The target is a GTP-binding protein from Ferroplasmaceae.

Target sequence: MVQKLIWKVTVTGKKNSGKSSIVSNAVYNTATQINSRGFIRKKVNTNFMSEDYDIDLLFLEMPYETLNQKFLSKSTFVLFVVDITDMESLQDAGKFISEYNGDMEIFLIATKSDMRYASQFWEPEISKLADKYGIVYFIYNKRDDFSGILRDIIGYALAKIYNPSK

Starting minibinder: GLREEIKKYLKKAGKKLAKGPPKVRRKGKKVLKYLNKIIDEMTDEEKAELLDKLKKMIKADLSPRVMLYILTGSAEYLKKKIEERKQ

Here is the predicted structure of the unmutated complex.
């Protein structure tokens, strides 16, 4: 039997952190859905712990500077996007996590890893923040397919939310 | 029995964790060593639950990062239960 889930995923972060790129790469068909005011939908079929899942991922892009708490509170999980060339993006992540961790599942995604020569922080700083709050983070390389990151995010979300044997 | 099957599947999990990045490999070895150490302190119910979880993880071919997350959670839960019984 296949279990069917609908997950609302808020993608947030500082202006110009790469949120739109994350959403478009997660959905695959990027040219038609960027900057939509509604949800951008992706269907995923996956096996987790010997159960089959059909998951409807509803992505909502929301800049950190103008967060809407009503939409945020309805999220299954949040992807907070940070830009390694912009220390303020990591500071914004820190503020967000300190305020909302425990209320919802949060994942960090670090973008612009191809611009490490211009970085203002790197993996040690991301890891320090993430470890403090028990947050899972990813370093996104735009030359790689996002599908591996998405698969791991889904696996973590399923393990945290729906695995009762913990 | 359950002890021998758990050891078998912990070994299989170790092979999969060894394919992960260095941090996952290091933490994986630590978690698996601990789980092996405490097998005889588990109840039969705890052993059966761990074995079922191990079998499902191996069959689903979870990524090393997700597998480590799940195993770490199991180790922490079992550690707590064993310590409570000693109080």
């Amino acid at each position: 039997m296949v279990q069917k889930l609908i997950w609302k995923v808020t993608v947030t972060g500082k202006k110009n952190s790469g949120k739109s790129s994350i959403v478009s790469n997660a959905v695959y068909n990027t040219a038609t859905q960027i900057n939509s005011r509604g949800f951008i939908r992706k269907k995923v079929n996956t096996n987790f712990m010997s159960e089959d899942y059909d998951i409807d991922l509803l992505f909502l892009e929301m800049p950190y500077e103008t967060l809407n708490q009503k939409f945020l509170s309805k999220s299954t999980f949040v992807l907070f996007v940070v830009d390694i060339t912009d220390m303020e993006s990591l500071q914004d992540a820190g503020k967000f996590i300190s305020e909302y961790n425990g209320d919802m599942e949060i994942f960090l995604i670090a973008t612009k890893s191809d611009m490490r020569y211009a970085s203002q922080f790197w993996e040690p700083e991301i890891s320090k923040l993430a470890d403090k709050y028990g947050i899972v983070y990813f370093i996104y390389n735009k030359r790689d397919d996002f599908s591996g990151i998405l698969r791991d995010i889904i696996g973590y979300a399923l393990a945290k939310i729906y695995n009762p044997s913990k | 029995g359950l002890r021998e099957e758990i050891k078998k599947y912990l070994k299989k999990a170790g092979k999969k964790l060894a394919k992960g990045p260095p941090k996952v490999r290091r933490k994986g070895k630590k978690v698996l060593k601990y789980l092996n150490k405490i097998i005889d302190e588990m109840t039969d119910e705890e052993k059966a639950e761990l074995l079922d979880k191990l079998k499902k993880m191996i069959k689903a071919d979870l990524s090393p990062r997700v597998m480590l997350y799940i195993l770490t959670g199991s180790a922490e839960y079992l550690k707590k239960k064993i310590e409570e019984r000693k109080q």

All structures and binding effects described here are computed, not measured.

## Design 1: Y69F/I70L

Problem: Is the Y69F/I70L variant predicted to bind the target more tightly than the starting design?

Solution: No, predicted binding is essentially unchanged, so the start remains the running best. On the binder's fourth helix, Phe69 covers target Tyr156, Ala159 and Lys160 as Tyr69 did, suggesting that the hydroxyl is dispensable. Leu70 keeps target Ala159 but loses Phe48.

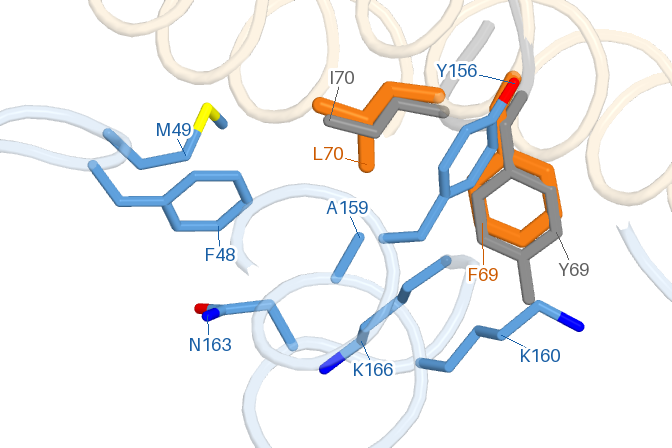
Y69F/I70L near target Phe48, Tyr156, Ala159 and Lys160, with old side chains gray, new ones orange and target residues blue. Dashes in these pictures mark polar contacts in a single prediction; some don't hold up in repeat predictions, and the text doesn't count them.

## Design 2: K56T/R65G

Problem: Is K56T/R65G expected to bind less or more avidly than the running best?

Solution: Much less avidly, and in a different modelled pose. The binder's Arg65, on helix 4, hydrogen-bonds to the backbone of target Tyr137 and lies against Phe138 and Tyr156. Glycine, with no side chain, only grazes target Met49. On helix 3, position 56 trades Met49 for target Val136.

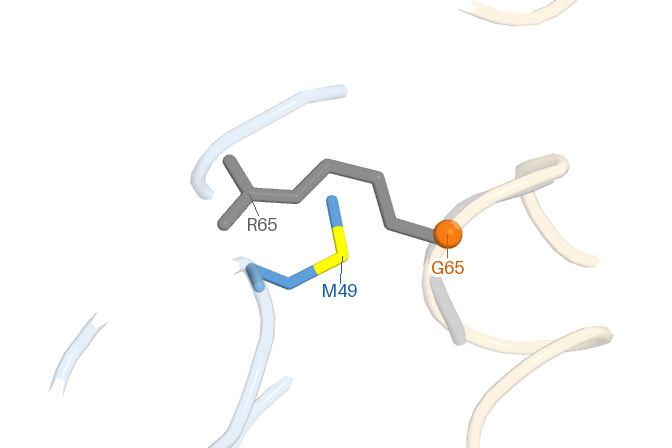
R65G near target Met49, with the old binder laid onto the new pose.

## Design 3: K53H/K56I

Problem: Is K53H/K56I predicted to strengthen or weaken binding?

Solution: To weaken it greatly, leaving no reliable pose. Both original lysines reach from helix 3 to target Met49. Their long, flexible hydrocarbon stems may fit against it better than a ring or a branched side chain.

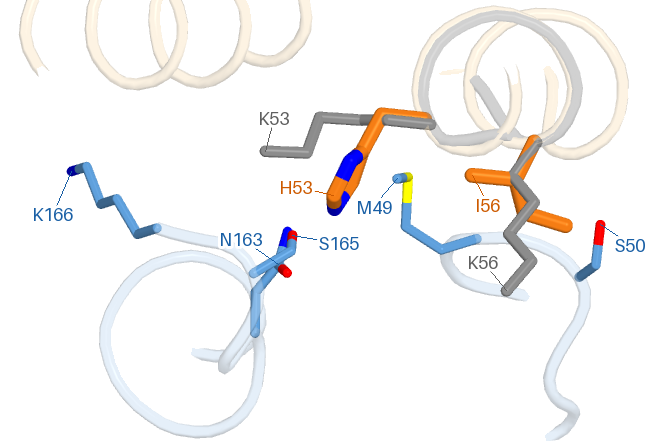
K53H/K56I laid onto the earlier pose, near target Met49, Ser50 and Lys166.

## Design 4: K56I/K59T

Problem: Is the predicted effect of K56I/K59T on affinity positive, negative or null?

Solution: Strongly negative, and the model cannot place the binder with confidence. Lys59, also on helix 3, only brushed target Ser50, so losing Lys56 against Met49 is the likelier cause, though neither substitution is tested alone.

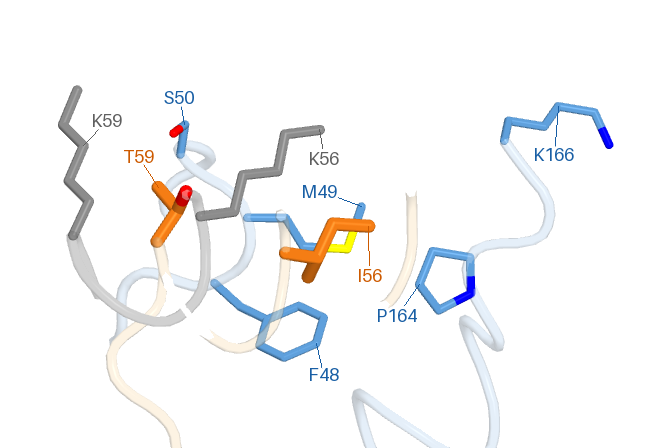
K56I/K59T near target Phe48, Met49 and Ser50.

## Design 5: K53Q/R65M

Problem: What does K53Q/R65M do to predicted affinity?

Solution: It lowers it sharply. The binder's Met65 rests on target Val136, Phe138, Asp152 and Tyr156, but cannot donate arginine's hydrogen bond to Tyr137, so hydrophobic bulk seems a poor replacement. Gln53 only skims target Met49, and the binder's Ile70 loses Phe48.

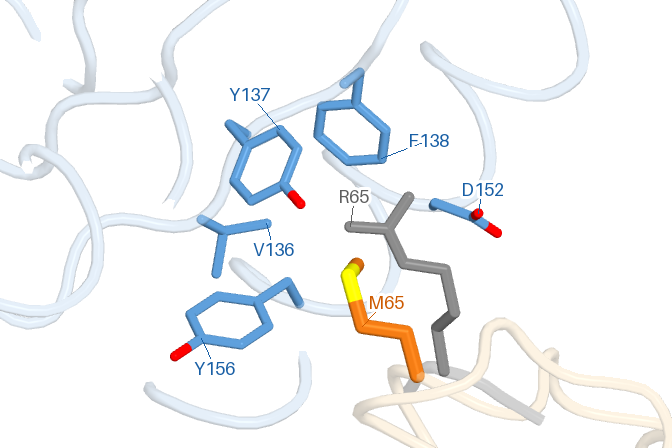
R65M among target Val136, Tyr137, Phe138, Asp152 and Tyr156.

## Design 6: L62I/G73R

Problem: Does L62I/G73R bind more tightly than the running best in the model?

Solution: Yes, and it becomes the running best. Gly73, on helix 4, had no stable target contact. Arg73 hydrogen-bonds to the backbone of target Ala159, Asn163 and Lys166 and leans on Pro164 and Lys166. Arginine's long reach and branched donor group suit exposed backbone carbonyls. This probably explains the gain, since loop residue Ile62 touches target Phe48 less than leucine did.

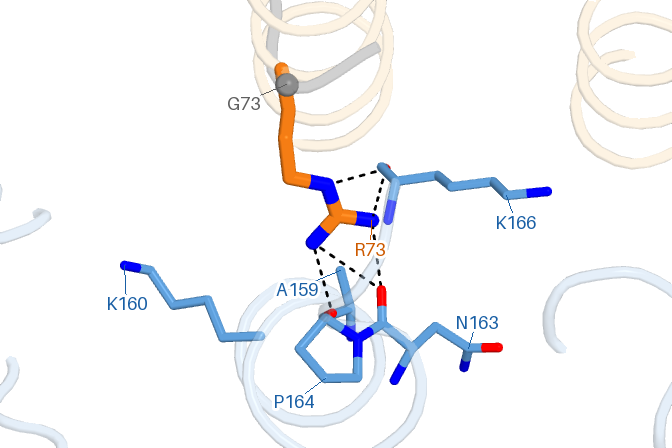
G73R beside target Ala159, Asn163, Pro164 and Lys166.

## Design 7: Y9E/Y77H

Problem: Should we expect Y9E/Y77H to bind less or more avidly than the running best?

Solution: More avidly, by prediction, so both substitutions are carried forward. The contacts do not explain why. Neither position 9, on helix 1, nor 77, on helix 4, touches the target steadily before or after, and the binder's Lys23 loses its hydrogen bond to target Ser127.

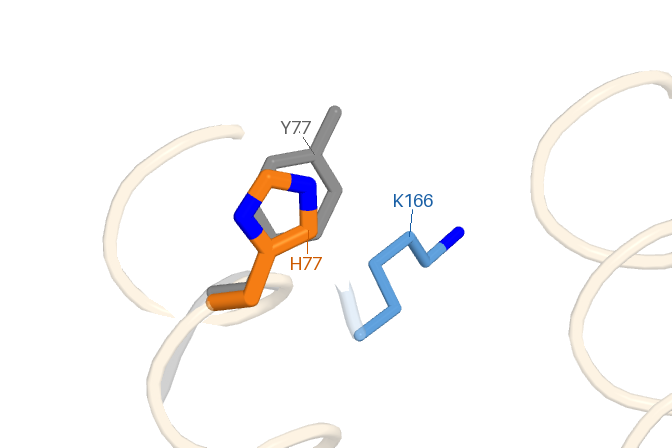
Y77H near target Lys166.

## Design 8: D61R/Y69L

Problem: Is D61R/Y69L predicted to strengthen or weaken binding?

Solution: To weaken it considerably. Reversing the charge of the binder's loop residue Asp61 removes a salt bridge with target Arg151, and Leu69 misses target Ala159. The binder's Lys53 and Ile70 also lose contacts, while Arg73 sits close to the like-charged target Lys160.

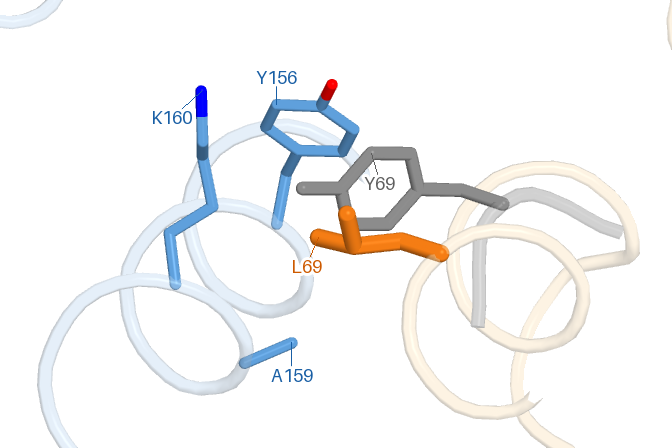
Y69L against target Tyr156, Ala159 and Lys160.

## Design 9: R65W/V66W

Problem: Is the computed effect of R65W/V66W on affinity positive, negative or null?

Solution: Very negative, with no dependable pose. The binder's Val66 sits against target Gly155 and Tyr156, where tryptophan probably has too little room. The neighboring substitution removes the arginine that bonded to target Tyr137.

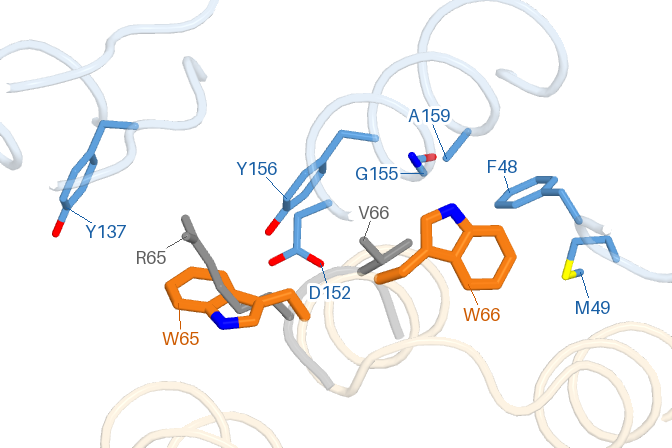
R65W/V66W laid onto the earlier pose, near target Tyr137, Gly155 and Tyr156.

## Design 10: E49A/Y69M

Problem: What does E49A/Y69M do to modelled affinity?

Solution: It lowers it substantially. The binder's position 49, on helix 3, has no steady contact either way, and Met69 keeps tyrosine's partners, so local contacts explain little. Elsewhere, Lys53 shifts from target Met49 and Lys166 to Pro164, and Lys56 loses target Ser50. A rigid ring at 69 may seat the binder better than a flexible chain.

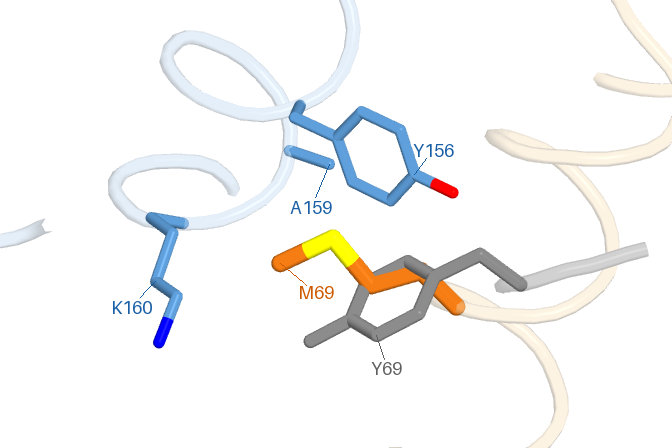
Y69M against target Tyr156, Ala159 and Lys160.

## Design 11: R65A/R73K

Problem: Is R65A/R73K predicted to bind more tightly than the running best?

Solution: No, predicted binding is far weaker. The binder's Ala65 is too short to reach target Tyr137 and hardly meets Tyr156. Lys73 keeps the positive charge but none of arginine's backbone hydrogen bonds, suggesting that geometry matters beyond charge.

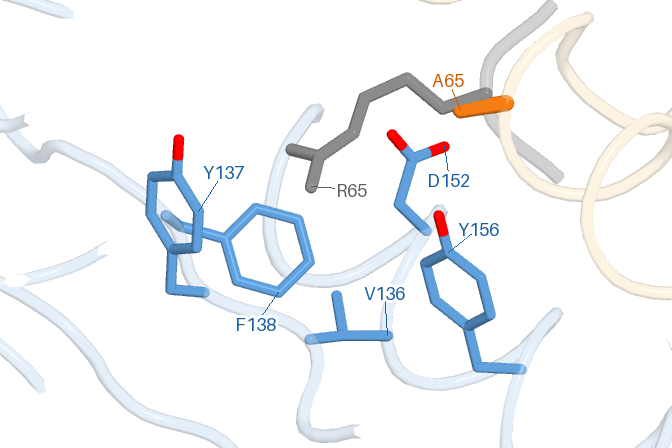
R65A near target Tyr137, Phe138, Asp152 and Tyr156.

## Design 12: R65K/Y69S

Problem: Is R65K/Y69S expected to bind less or more avidly than the running best?

Solution: Far less avidly. The binder's Lys65 retains the main-chain hydrogen bond to target Tyr156 but loses Tyr137 and the aromatic packing. Little Ser69 reaches only Tyr156, and the binder's Lys53 and Ile70 lose contacts too.

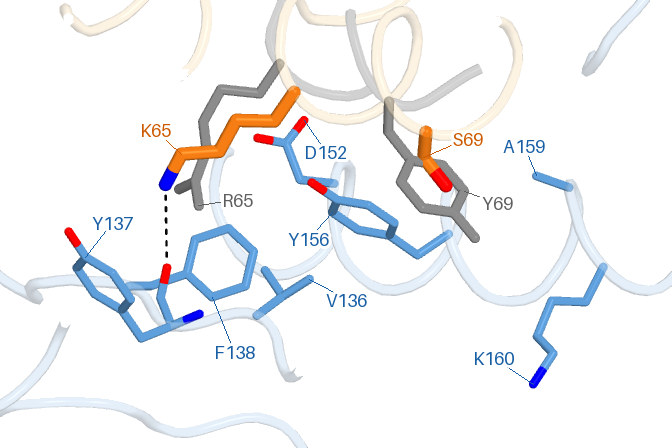
R65K/Y69S near target Tyr137, Phe138, Tyr156, Ala159 and Lys160.

## Design 13: K23L/S63Y

Problem: Is K23L/S63Y predicted to strengthen or weaken binding?

Solution: To weaken it severely, and no convincing pose emerges. Lys23, on helix 2, had only a glancing contact with the target. The binder's loop residue Ser63 hydrogen-bonded to target Asp152, and tyrosine may be too bulky for that spot.

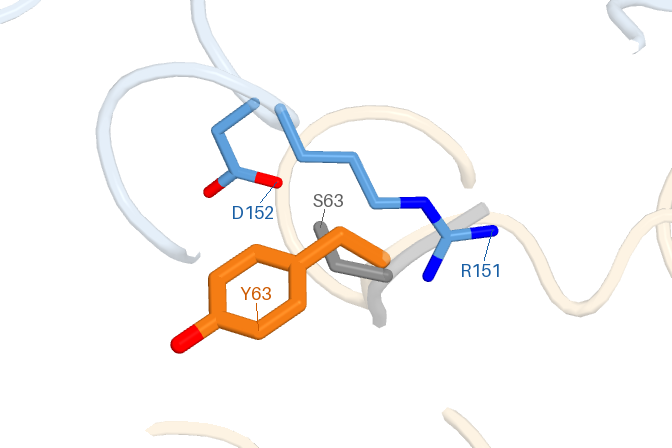
S63Y near target Arg151 and Asp152.

## Design 14: A60S/S63G

Problem: Is the predicted effect of A60S/S63G on affinity positive, negative or null?

Solution: Positive, making this the running best. Where the binder's Ala60 only brushed the target, Ser60 rests on Phe48 and hydrogen-bonds to the backbone of Met49. The binder's Asp61 gains a bond to the backbone of target Asn47. Gly63 gives up the bond to Asp152, and Met57 and Ile70 lose target Met49 and Ala159, respectively. Glycine's flexibility may help the loop settle, but the two substitutions cannot be credited separately.

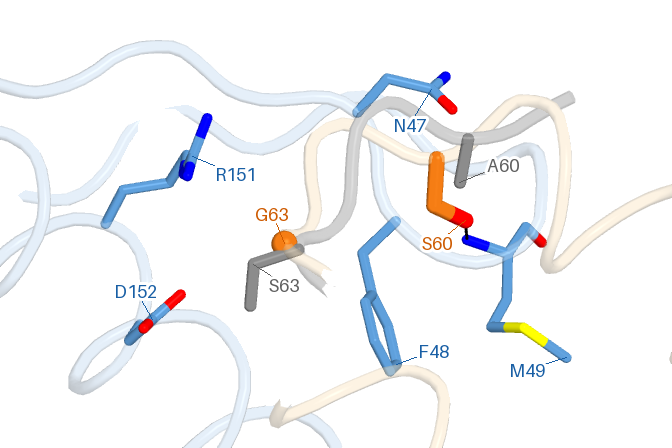
A60S/S63G near target Asn47, Phe48, Met49 and Asp152.

## Design 15: V66N/Y69A

Problem: What does V66N/Y69A do to predicted affinity?

Solution: It lowers it steeply, and the pose becomes uncertain. Polar asparagine replaces the valine nestled against target Asp152, Gly155 and Tyr156, while alanine removes the ring covering Tyr156, Ala159 and Lys160. Both probably erode helix 4's hydrophobic grip.

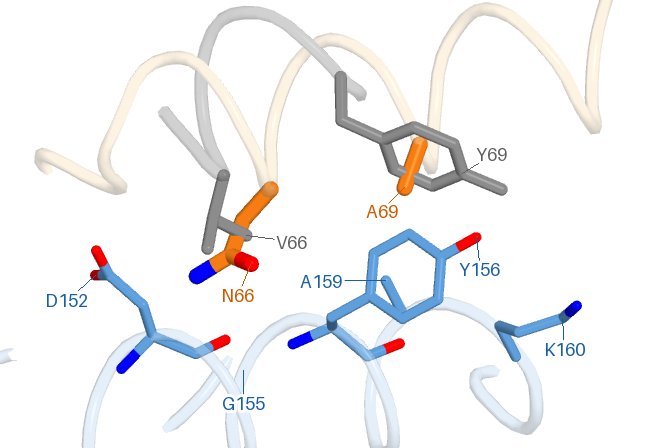
V66N/Y69A near target Asp152, Gly155, Tyr156, Ala159 and Lys160.

## What this target wants

The best overall is design 14, combining L62I/G73R, Y9E/Y77H and A60S/S63G. It is predicted to bind far better than the start, with a confidently modelled interface.

Final sequence: GLREEIKKELKKAGKKLAKGPPKVRRKGKKVLKYLNKIIDEMTDEEKAELLDKLKKMIKSDIGPRVMLYILTRSAEHLKKKIEERKQ

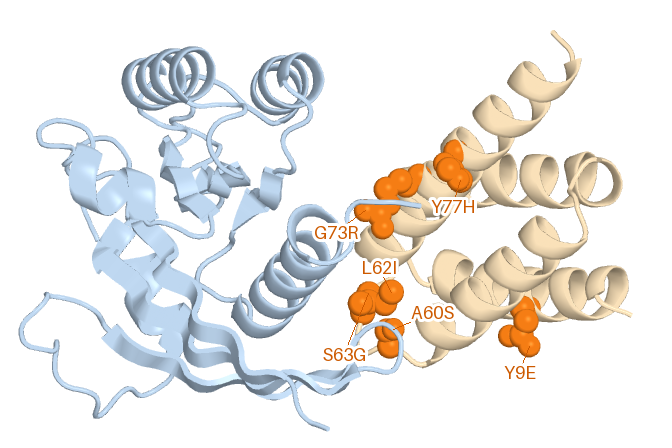
The final complex, with the target pale blue, the binder pale orange and side chains that differ from the start as orange spheres.

Because substitutions came in pairs, single-position preferences are inferences. On the binder's helix 4, the predictions favor arginines at 65 and 73 to hydrogen-bond with the target's backbone, compact hydrophobic Val66 against target Gly155, and an aromatic ring at 69 over target Tyr156, Ala159 and Lys160. His77 rests on target Lys166 in the final model.

Around target Asn47 to Ser50, they favor the binder's long Lys53 and Lys56 on Met49, Ser60 and Asp61 bonding to backbone, and aliphatic residues at 62 and 70 on Phe48. Position 63 does best small.

The predictions argue against replacing either arginine, even with lysine, dropping the ring at 69, putting branched residues at 56, reversing the charge at 61, or adding bulk at 63 or 66.